The target is ATP synthase subunit delta from Elusimicrobiaceae.

Target sequence: MNSSDRLAVQRYAAAYNDLSATNEQAQRRAQDLRAAQEALSSVREVMTSPRVTARQKKQAVRAALSQAPETASFVELLIDAKRYPLLDAVTRRVGELLDERMGILRAEVVSARALSPEQKKQTQEALSARYGAKVEASFSVDPTLLGGLKMTCRGELIDGSLQGRLMKLQEELTH

Starting binder: MKKKLTKKEMEEIVQERYELLIPPTEKVFINSQGRKPNKEEMEEIKRNAEEIAGLLMIVLKAMSQ

Modelled complex:
Amino acid sequence: MNSSDRLAVQRYAAAYNDLSATNEQAQRRAQDLRAAQEALSSVREVMTSPRVTARQKKQAVRAALSQAPETASFVELLIDAKRYPLLDAVTRRVGELLDERMGILRAEVVSARALSPEQKKQTQEALSARYGAKVEASFSVDPTLLGGLKMTCRGELIDGSLQGRLMKLQEELTH
Amino acid sequence: MKKKLTKKEMEEIVQERYELLIPPTEKVFINSQGRKPNKEEMEEIKRNAEEIAGLLMIVLKAMSQ
Repeated sequence: MNSSDRLAVQRYAAAYNDLSATNEQAQRRAQDLRAAQEALSSVREVMTSPRVTARQKKQAVRAALSQAPETASFVELLIDAKRYPLLDAVTRRVGELLDERMGILRAEVVSARALSPEQKKQTQEALSARYGAKVEASFSVDPTLLGGLKMTCRGELIDGSLQGRLMKLQEELTH
Repeated sequence: MKKKLTKKEMEEIVQERYELLIPPTEKVFINSQGRKPNKEEMEEIKRNAEEIAGLLMIVLKAMSQ
């Protein structure tokens, strides 16, 4: 995605987020946009075909989003601007802006082995305590880790893995 | 070598995509109304999904020519 597209994604996402006066409205509208993106992705051929007119694409949007007219209007703006292909990125950016307005930090946690539900809860609580804010973590498994956890939050890498400690020790021994 | 889709293959694709439309469209209802749709409301969701599926069939036929 080029820099012009990145600016457009930010502008559309900010405009969508600004429709909401309260965090509760913003959360609902972000959920609507995610559901819209999911529904329309299943009929991508309709939404991207040059044989389907803008009017027909808008009819499909209204049919899928009959109960979310503000979200439907927003997708229609993307269609009119010939920016429908940005919908996935805009939806993702709206979620990020919602997190920011709600004070939620997102973390990525990578472990050598799958964590139990209790371990996941404890990890989120520890991260929340470290950052003084609510942390919502996503968890994945990378068997190449030698042990421990590799965590990224707020752009900071928190490397608790054994692999990171071994690399540091190796650097010290080669001097 | 690209293979033309048969009418049966197109119908199968359209049916699959129709079914995939229903859960996220229902989510939009639930987000708006704060409850699950009743029987009549679910039938309207299905009719809306059928309309979109009809457009998909038109597109698939055009792509196969």

All structures and binding outcomes here come from computation, and none has been measured.

Design 1 makes the binder substitutions L20N, F29L and N48M. L20 rests on target S42, F29 lies against target Q67, and N48 touches target A63 and hydrogen-bonds to its backbone. How does it compare with the starting binder, our baseline?

Prediction: It ranks much lower, with no reliable pose. Methionine cannot make asparagine's side-chain hydrogen bond, but any of the substitutions could be responsible.

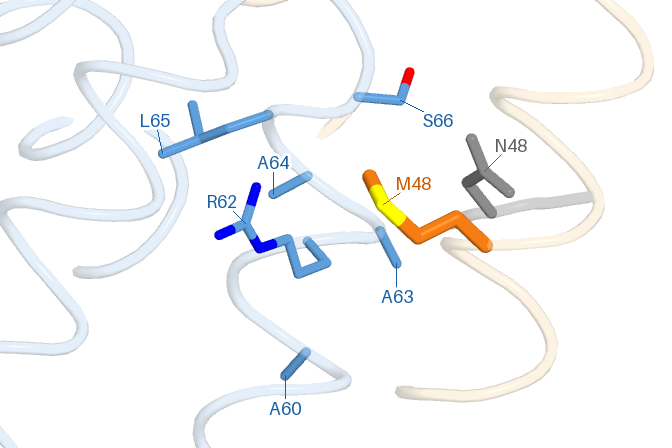
N48M laid onto the baseline pose near target A63 and A64, with the old side chain gray, the new one orange and target residues blue. Dashes in these pictures mark polar contacts in a single prediction; the text follows the consensus of the predictions, so the two can differ.

Design 2 carries L55M and L56I in the binder's second helix. Both leucines contact target V46, and L56 also meets target E45. Are these hydrophobic side chains interchangeable?

Prediction: The predicted effect is negative, and the binder's placement is uncertain. Shape may matter here as well as hydrophobicity.

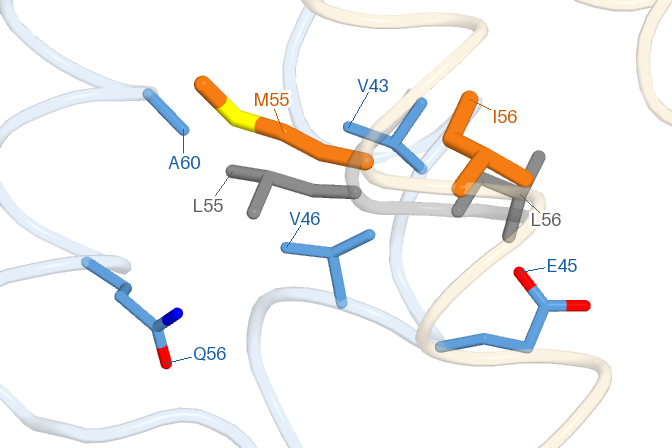
L55M and L56I laid onto the baseline pose near target V43, E45 and V46.

Design 3 combines L20N, L55V and V59N. L20 touches target S42, L55 target V46, and V59 target E45, V46 and S49. What follows?

Prediction: The design ranks far lower and has no dependable pose. A shorter side chain and a polar one probably leave target V46 poorly covered.

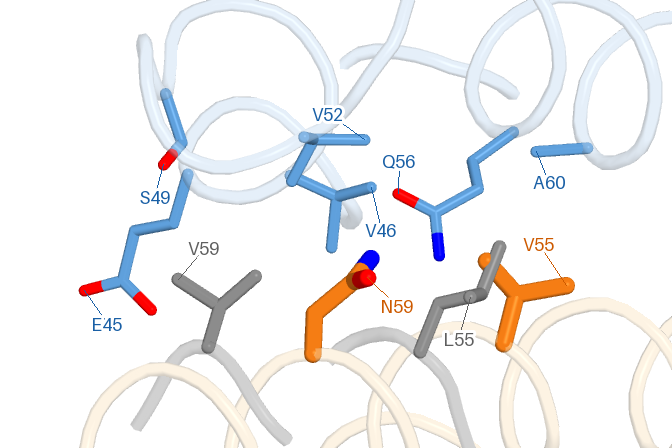
V59N and L55V near target E45, V46 and S49.

Design 4 has L20D, F29L and I52V. L20 meets target S42, F29 meets target Q67, and I52 sits among target V43, A60, A63 and A64. Where does it rank?

Prediction: Much lower, with its docking unresolved. Added charge and reduced packing are both plausible causes.

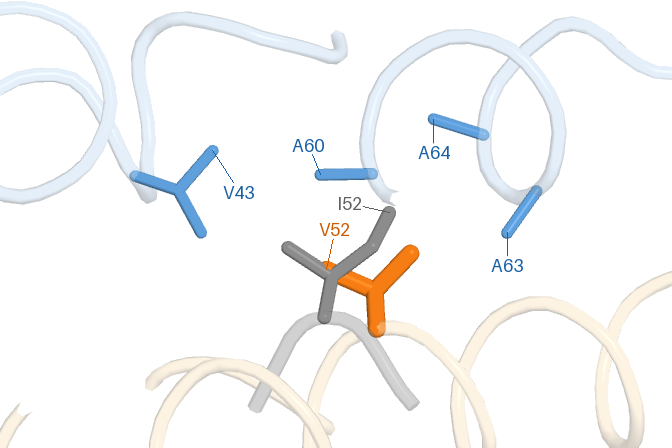
I52V near target V43, A60, A63 and A64.

Design 5 pairs N31H with L56M. N31 hydrogen-bonds to target D32, while L56 lies against target E45 and V46. What is the effect?

Prediction: It is negative, and no trustworthy pose emerges. Histidine may miss the hydrogen-bond geometry, or flexible methionine may fit less snugly.

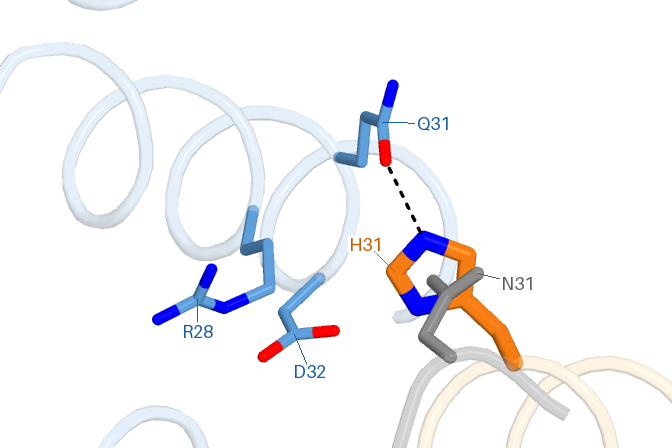
N31H near target R28, Q31 and D32.

Design 6 makes Q65E at the binder's C-terminus, where glutamine has no lasting target contact. Does the charge matter?

Prediction: The rank is essentially unchanged, and the baseline stays. Glutamate makes no steady contact either, which likely explains the indifference.

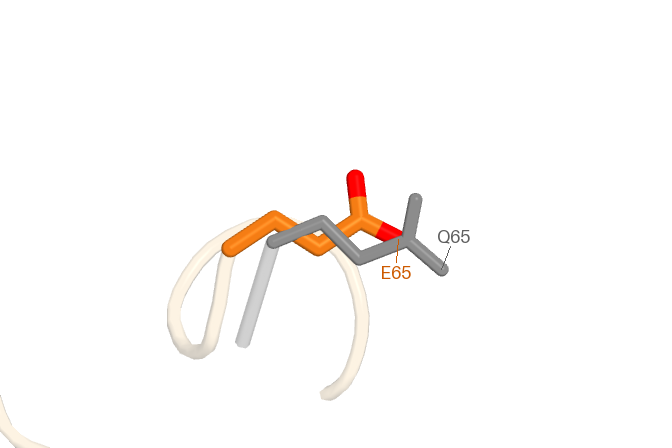
Q65E, with no target residue close enough to draw.

Design 7 puts L20M and F29L into the binder's first helix, replacing the side chains against target S42 and Q67, respectively. How does it fare?

Prediction: It ranks lower, without a reliable pose. Both positions stay hydrophobic, so leucine's branching or phenylalanine's flat ring may be what is missed.

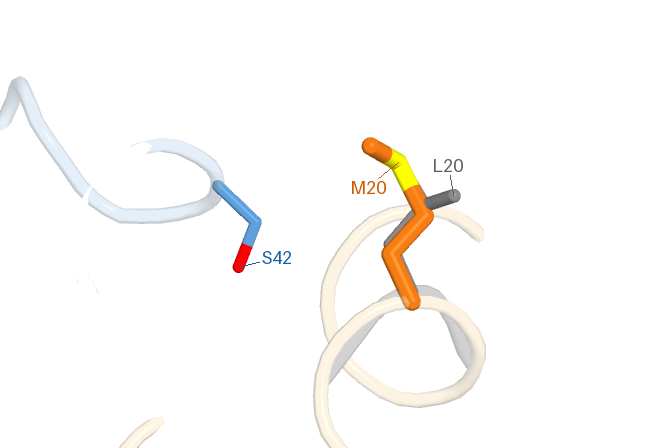
L20M beside target S42.

Design 8 introduces T25F, I52Y and V59W. T25 touches target A64, I52 target V43, A60, A63 and A64, and V59 target E45, V46 and S49. What do aromatic rings do here?

Prediction: The predicted effect is strongly negative, and the pose is uncertain. These closely packed sites may lack room for so much bulk.

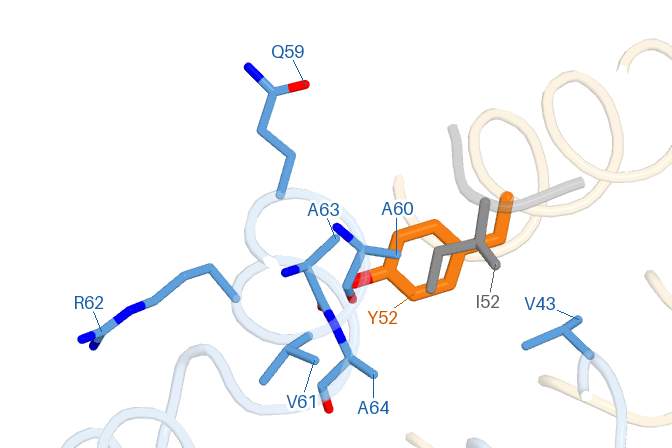
I52Y laid onto the baseline pose near target V43, A60, A63 and A64.

Design 9 contains V28R, F29H and A62V. V28 nestles against target L65, Q67 and A68, F29 against target Q67, and A62 against target R51. What happens?

Prediction: It ranks far lower and finds no convincing placement. A long, charged arginine seems ill suited to the site by target L65, though its share is unknown.

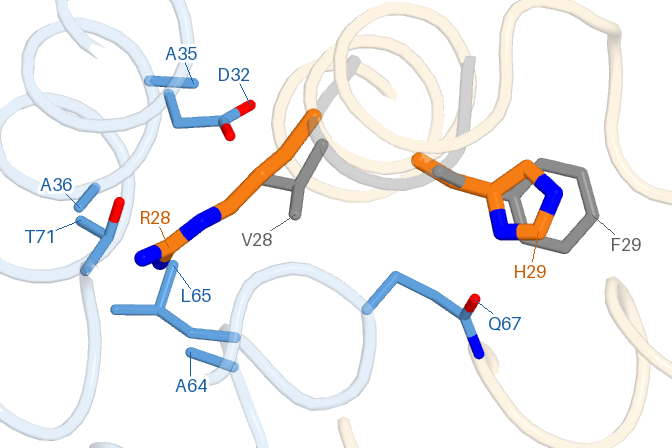
V28R and F29H laid onto the baseline pose near target A64, L65 and Q67.

Design 10 makes E51I in the second helix, where glutamate only grazes target Q59 and A63. How does isoleucine compare?

Prediction: It ranks higher and becomes the baseline. I51 settles against target Q59, probably offering a nonpolar surface to the carbon portion of that side chain, which glutamate did poorly.

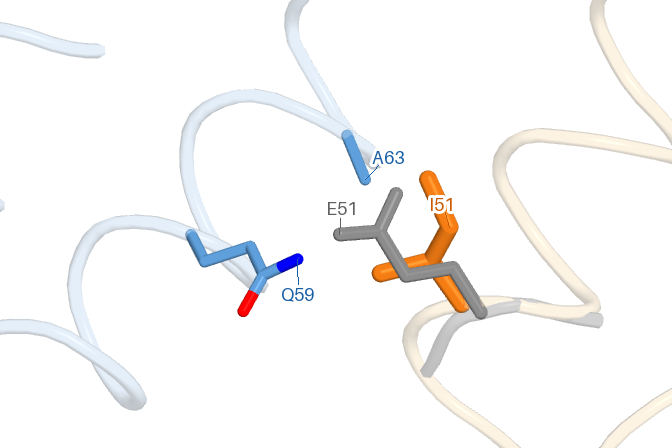
E51I near target Q59 and A63.

Design 11 adds V59N alone to the new baseline. V59 contacts target E45, V46 and S49. Does an amide suit these mixed surroundings?

Prediction: The predicted effect is strongly negative, with no dependable pose. Despite its polar neighbours, the position seems to need a compact nonpolar group against target V46. This substitution could by itself account for design 3.

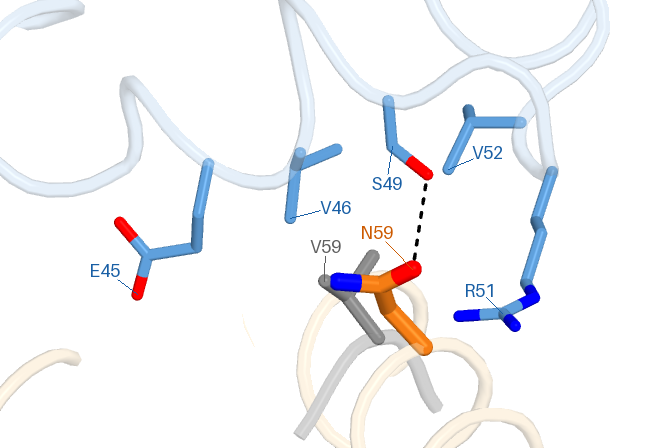
V59N near target E45, V46 and S49.

Design 12 brings together L20Y, S32G and A62N. L20 touches target S42, A62 touches target R51, and S32 lies against target Q67 and hydrogen-bonds to its backbone. Where does it land?

Prediction: It ranks much lower, and its docking is unresolved. Glycine gives up the side-chain contact and may loosen the helix, while either larger residue could crowd the target.

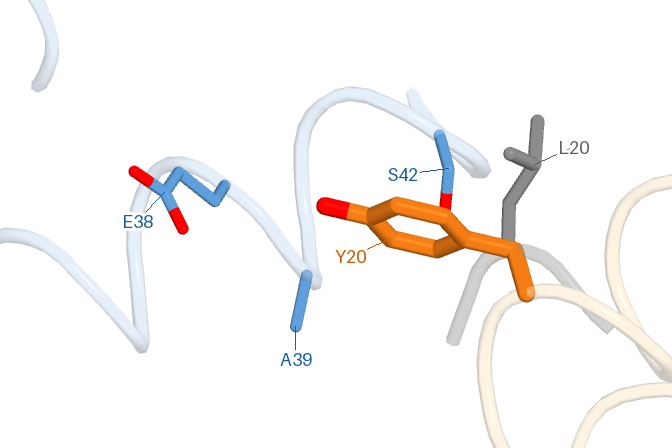
L20Y laid onto the baseline pose near target E38, A39 and S42.

Design 13 makes P23A in the first helix, where proline has no steady target contact. What does alanine do?

Prediction: The design ranks lower. A23 has no steady contact either, so contacts do not explain this. Proline may shape the helix in a way that positions its neighbours.

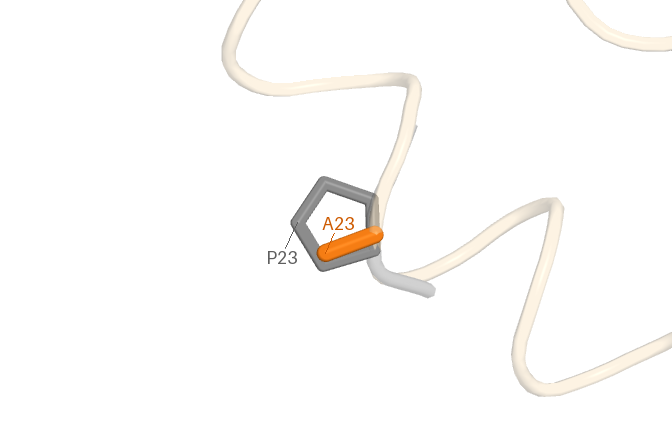
P23A, with no target residue close enough to draw.

Design 14 carries P24V, F29Y and A62M. P24 fits against target A35, E38 and A39, F29 against target Q67, and A62 against target R51. What comes of enlarging each?

Prediction: The effect is strongly negative, and no reliable pose is found. Crowding or a change in helix shape could be responsible.

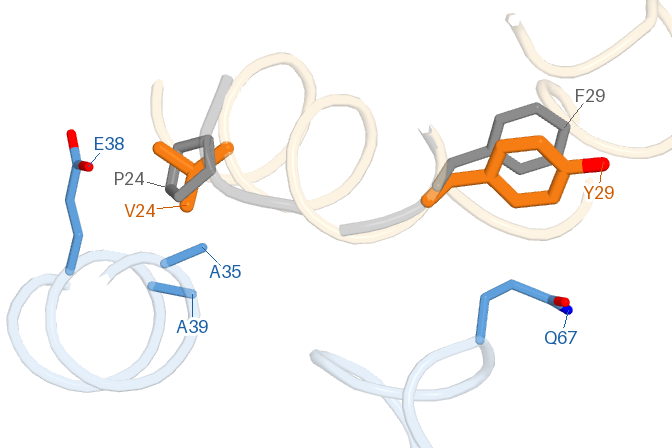
P24V and F29Y near target A35, E38, A39 and Q67.

Design 15 makes I52V on its own. I52 spans target V43, A60, A63 and A64. Does one methyl group matter?

Prediction: The design ranks lower. V52 keeps target V43 and A60 but loses A63 and A64, suggesting that isoleucine's extra reach helps fill the site.

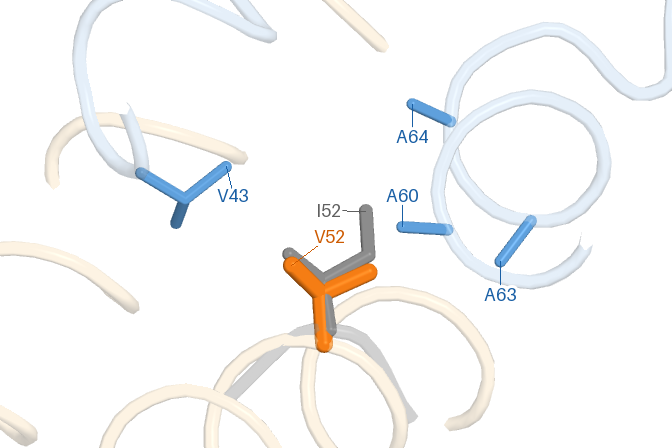
I52V near target V43, A60, A63 and A64.

Design 16 pairs K27R with S32A. K27 forms a salt bridge with target E38, and S32 touches target Q67 and hydrogen-bonds to its backbone. What is the net effect?

Prediction: It is positive, and both substitutions enter the baseline. R27 keeps the salt bridge, while A32 stays against target Q67 without the hydrogen bond. Arginine's broader charged group or alanine's preference for helices may help, but their contributions cannot be separated.

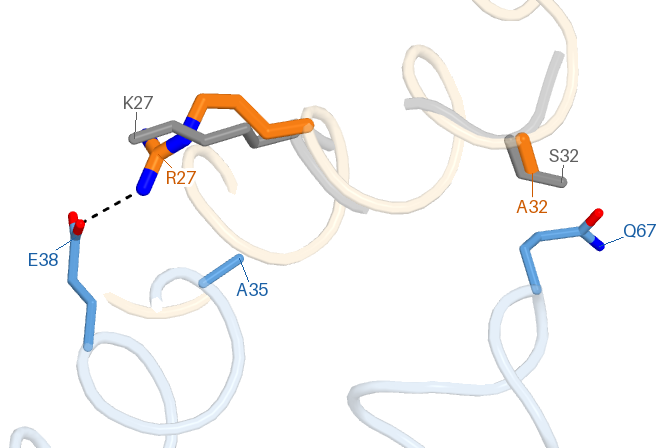
K27R and S32A near target A35, E38 and Q67.

Design 17 makes L20S, replacing the leucine that rests on target S42. How does serine fare opposite serine?

Prediction: It ranks lower. S20 only brushes target S42, and is probably too short to provide leucine's cover.

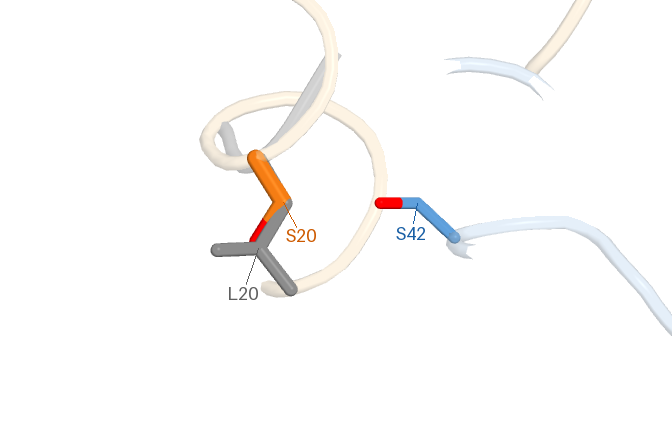
L20S beside target S42.

Design 18 combines L21V, E50A and S64N. L21 lies against target A39 and V43, while E50 and S64 make no lasting target contact. How does it compare?

Prediction: It ranks higher and becomes the baseline. V21 only grazes target A39, S42 and V43, A50 and N64 have no steady contact, and L20 loses its packing on target S42. The contacts do not explain the gain, and no single substitution can be credited.

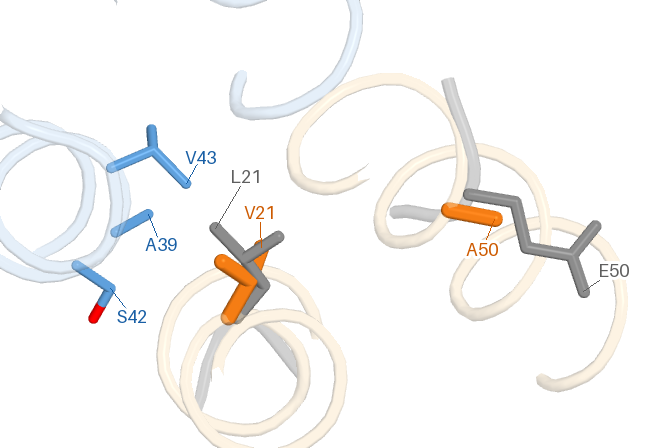
L21V and E50A, with target A39, S42 and V43.

Design 18 is the best overall, ranking far higher than the start with a confidently modelled interface. It carries L21V, K27R, S32A, E50A, E51I and S64N.

Final binder: MKKKLTKKEMEEIVQERYELVIPPTERVFINAQGRKPNKEEMEEIKRNAAIIAGLLMIVLKAMNQ

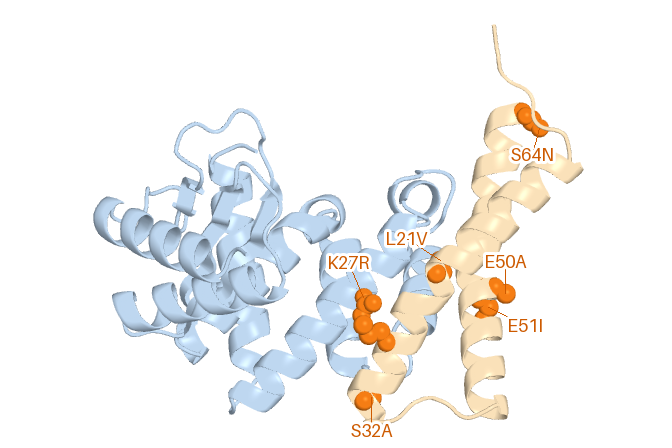
The final complex, with the target pale blue, the binder pale orange and side chains that differ from the start as orange spheres.

Against this target, the predictions favor closely fitted aliphatic side chains on the binder's second helix. The clearest evidence is for I51 against target Q59, I52 among target V43, A60, A63 and A64, and V59 against target E45 and V46. L55 and L56 also cover target V46, while I58 and A62 meet target R51.

Toward the other helix, the favored design pairs positive charges with acidic residues, R17 with target E45 and R27 with target E38. It keeps hydrogen bonds from N31 to target D32 and from Q33 to target Q67. Compact P24 lies by target A35, E38 and A39, V28 meets target L65, and F29 and A32 flank target Q67. These preferences are less certain, since none was tested alone.

The predictions argue against shortening I52, making V59 polar or replacing P23 with alanine. Bulky or charged replacements at the packed sites also rank lower, though only in combinations. Every design replacing L20 ranks lower too, yet the best design loses its packing on target S42, so that contact alone may not explain its value.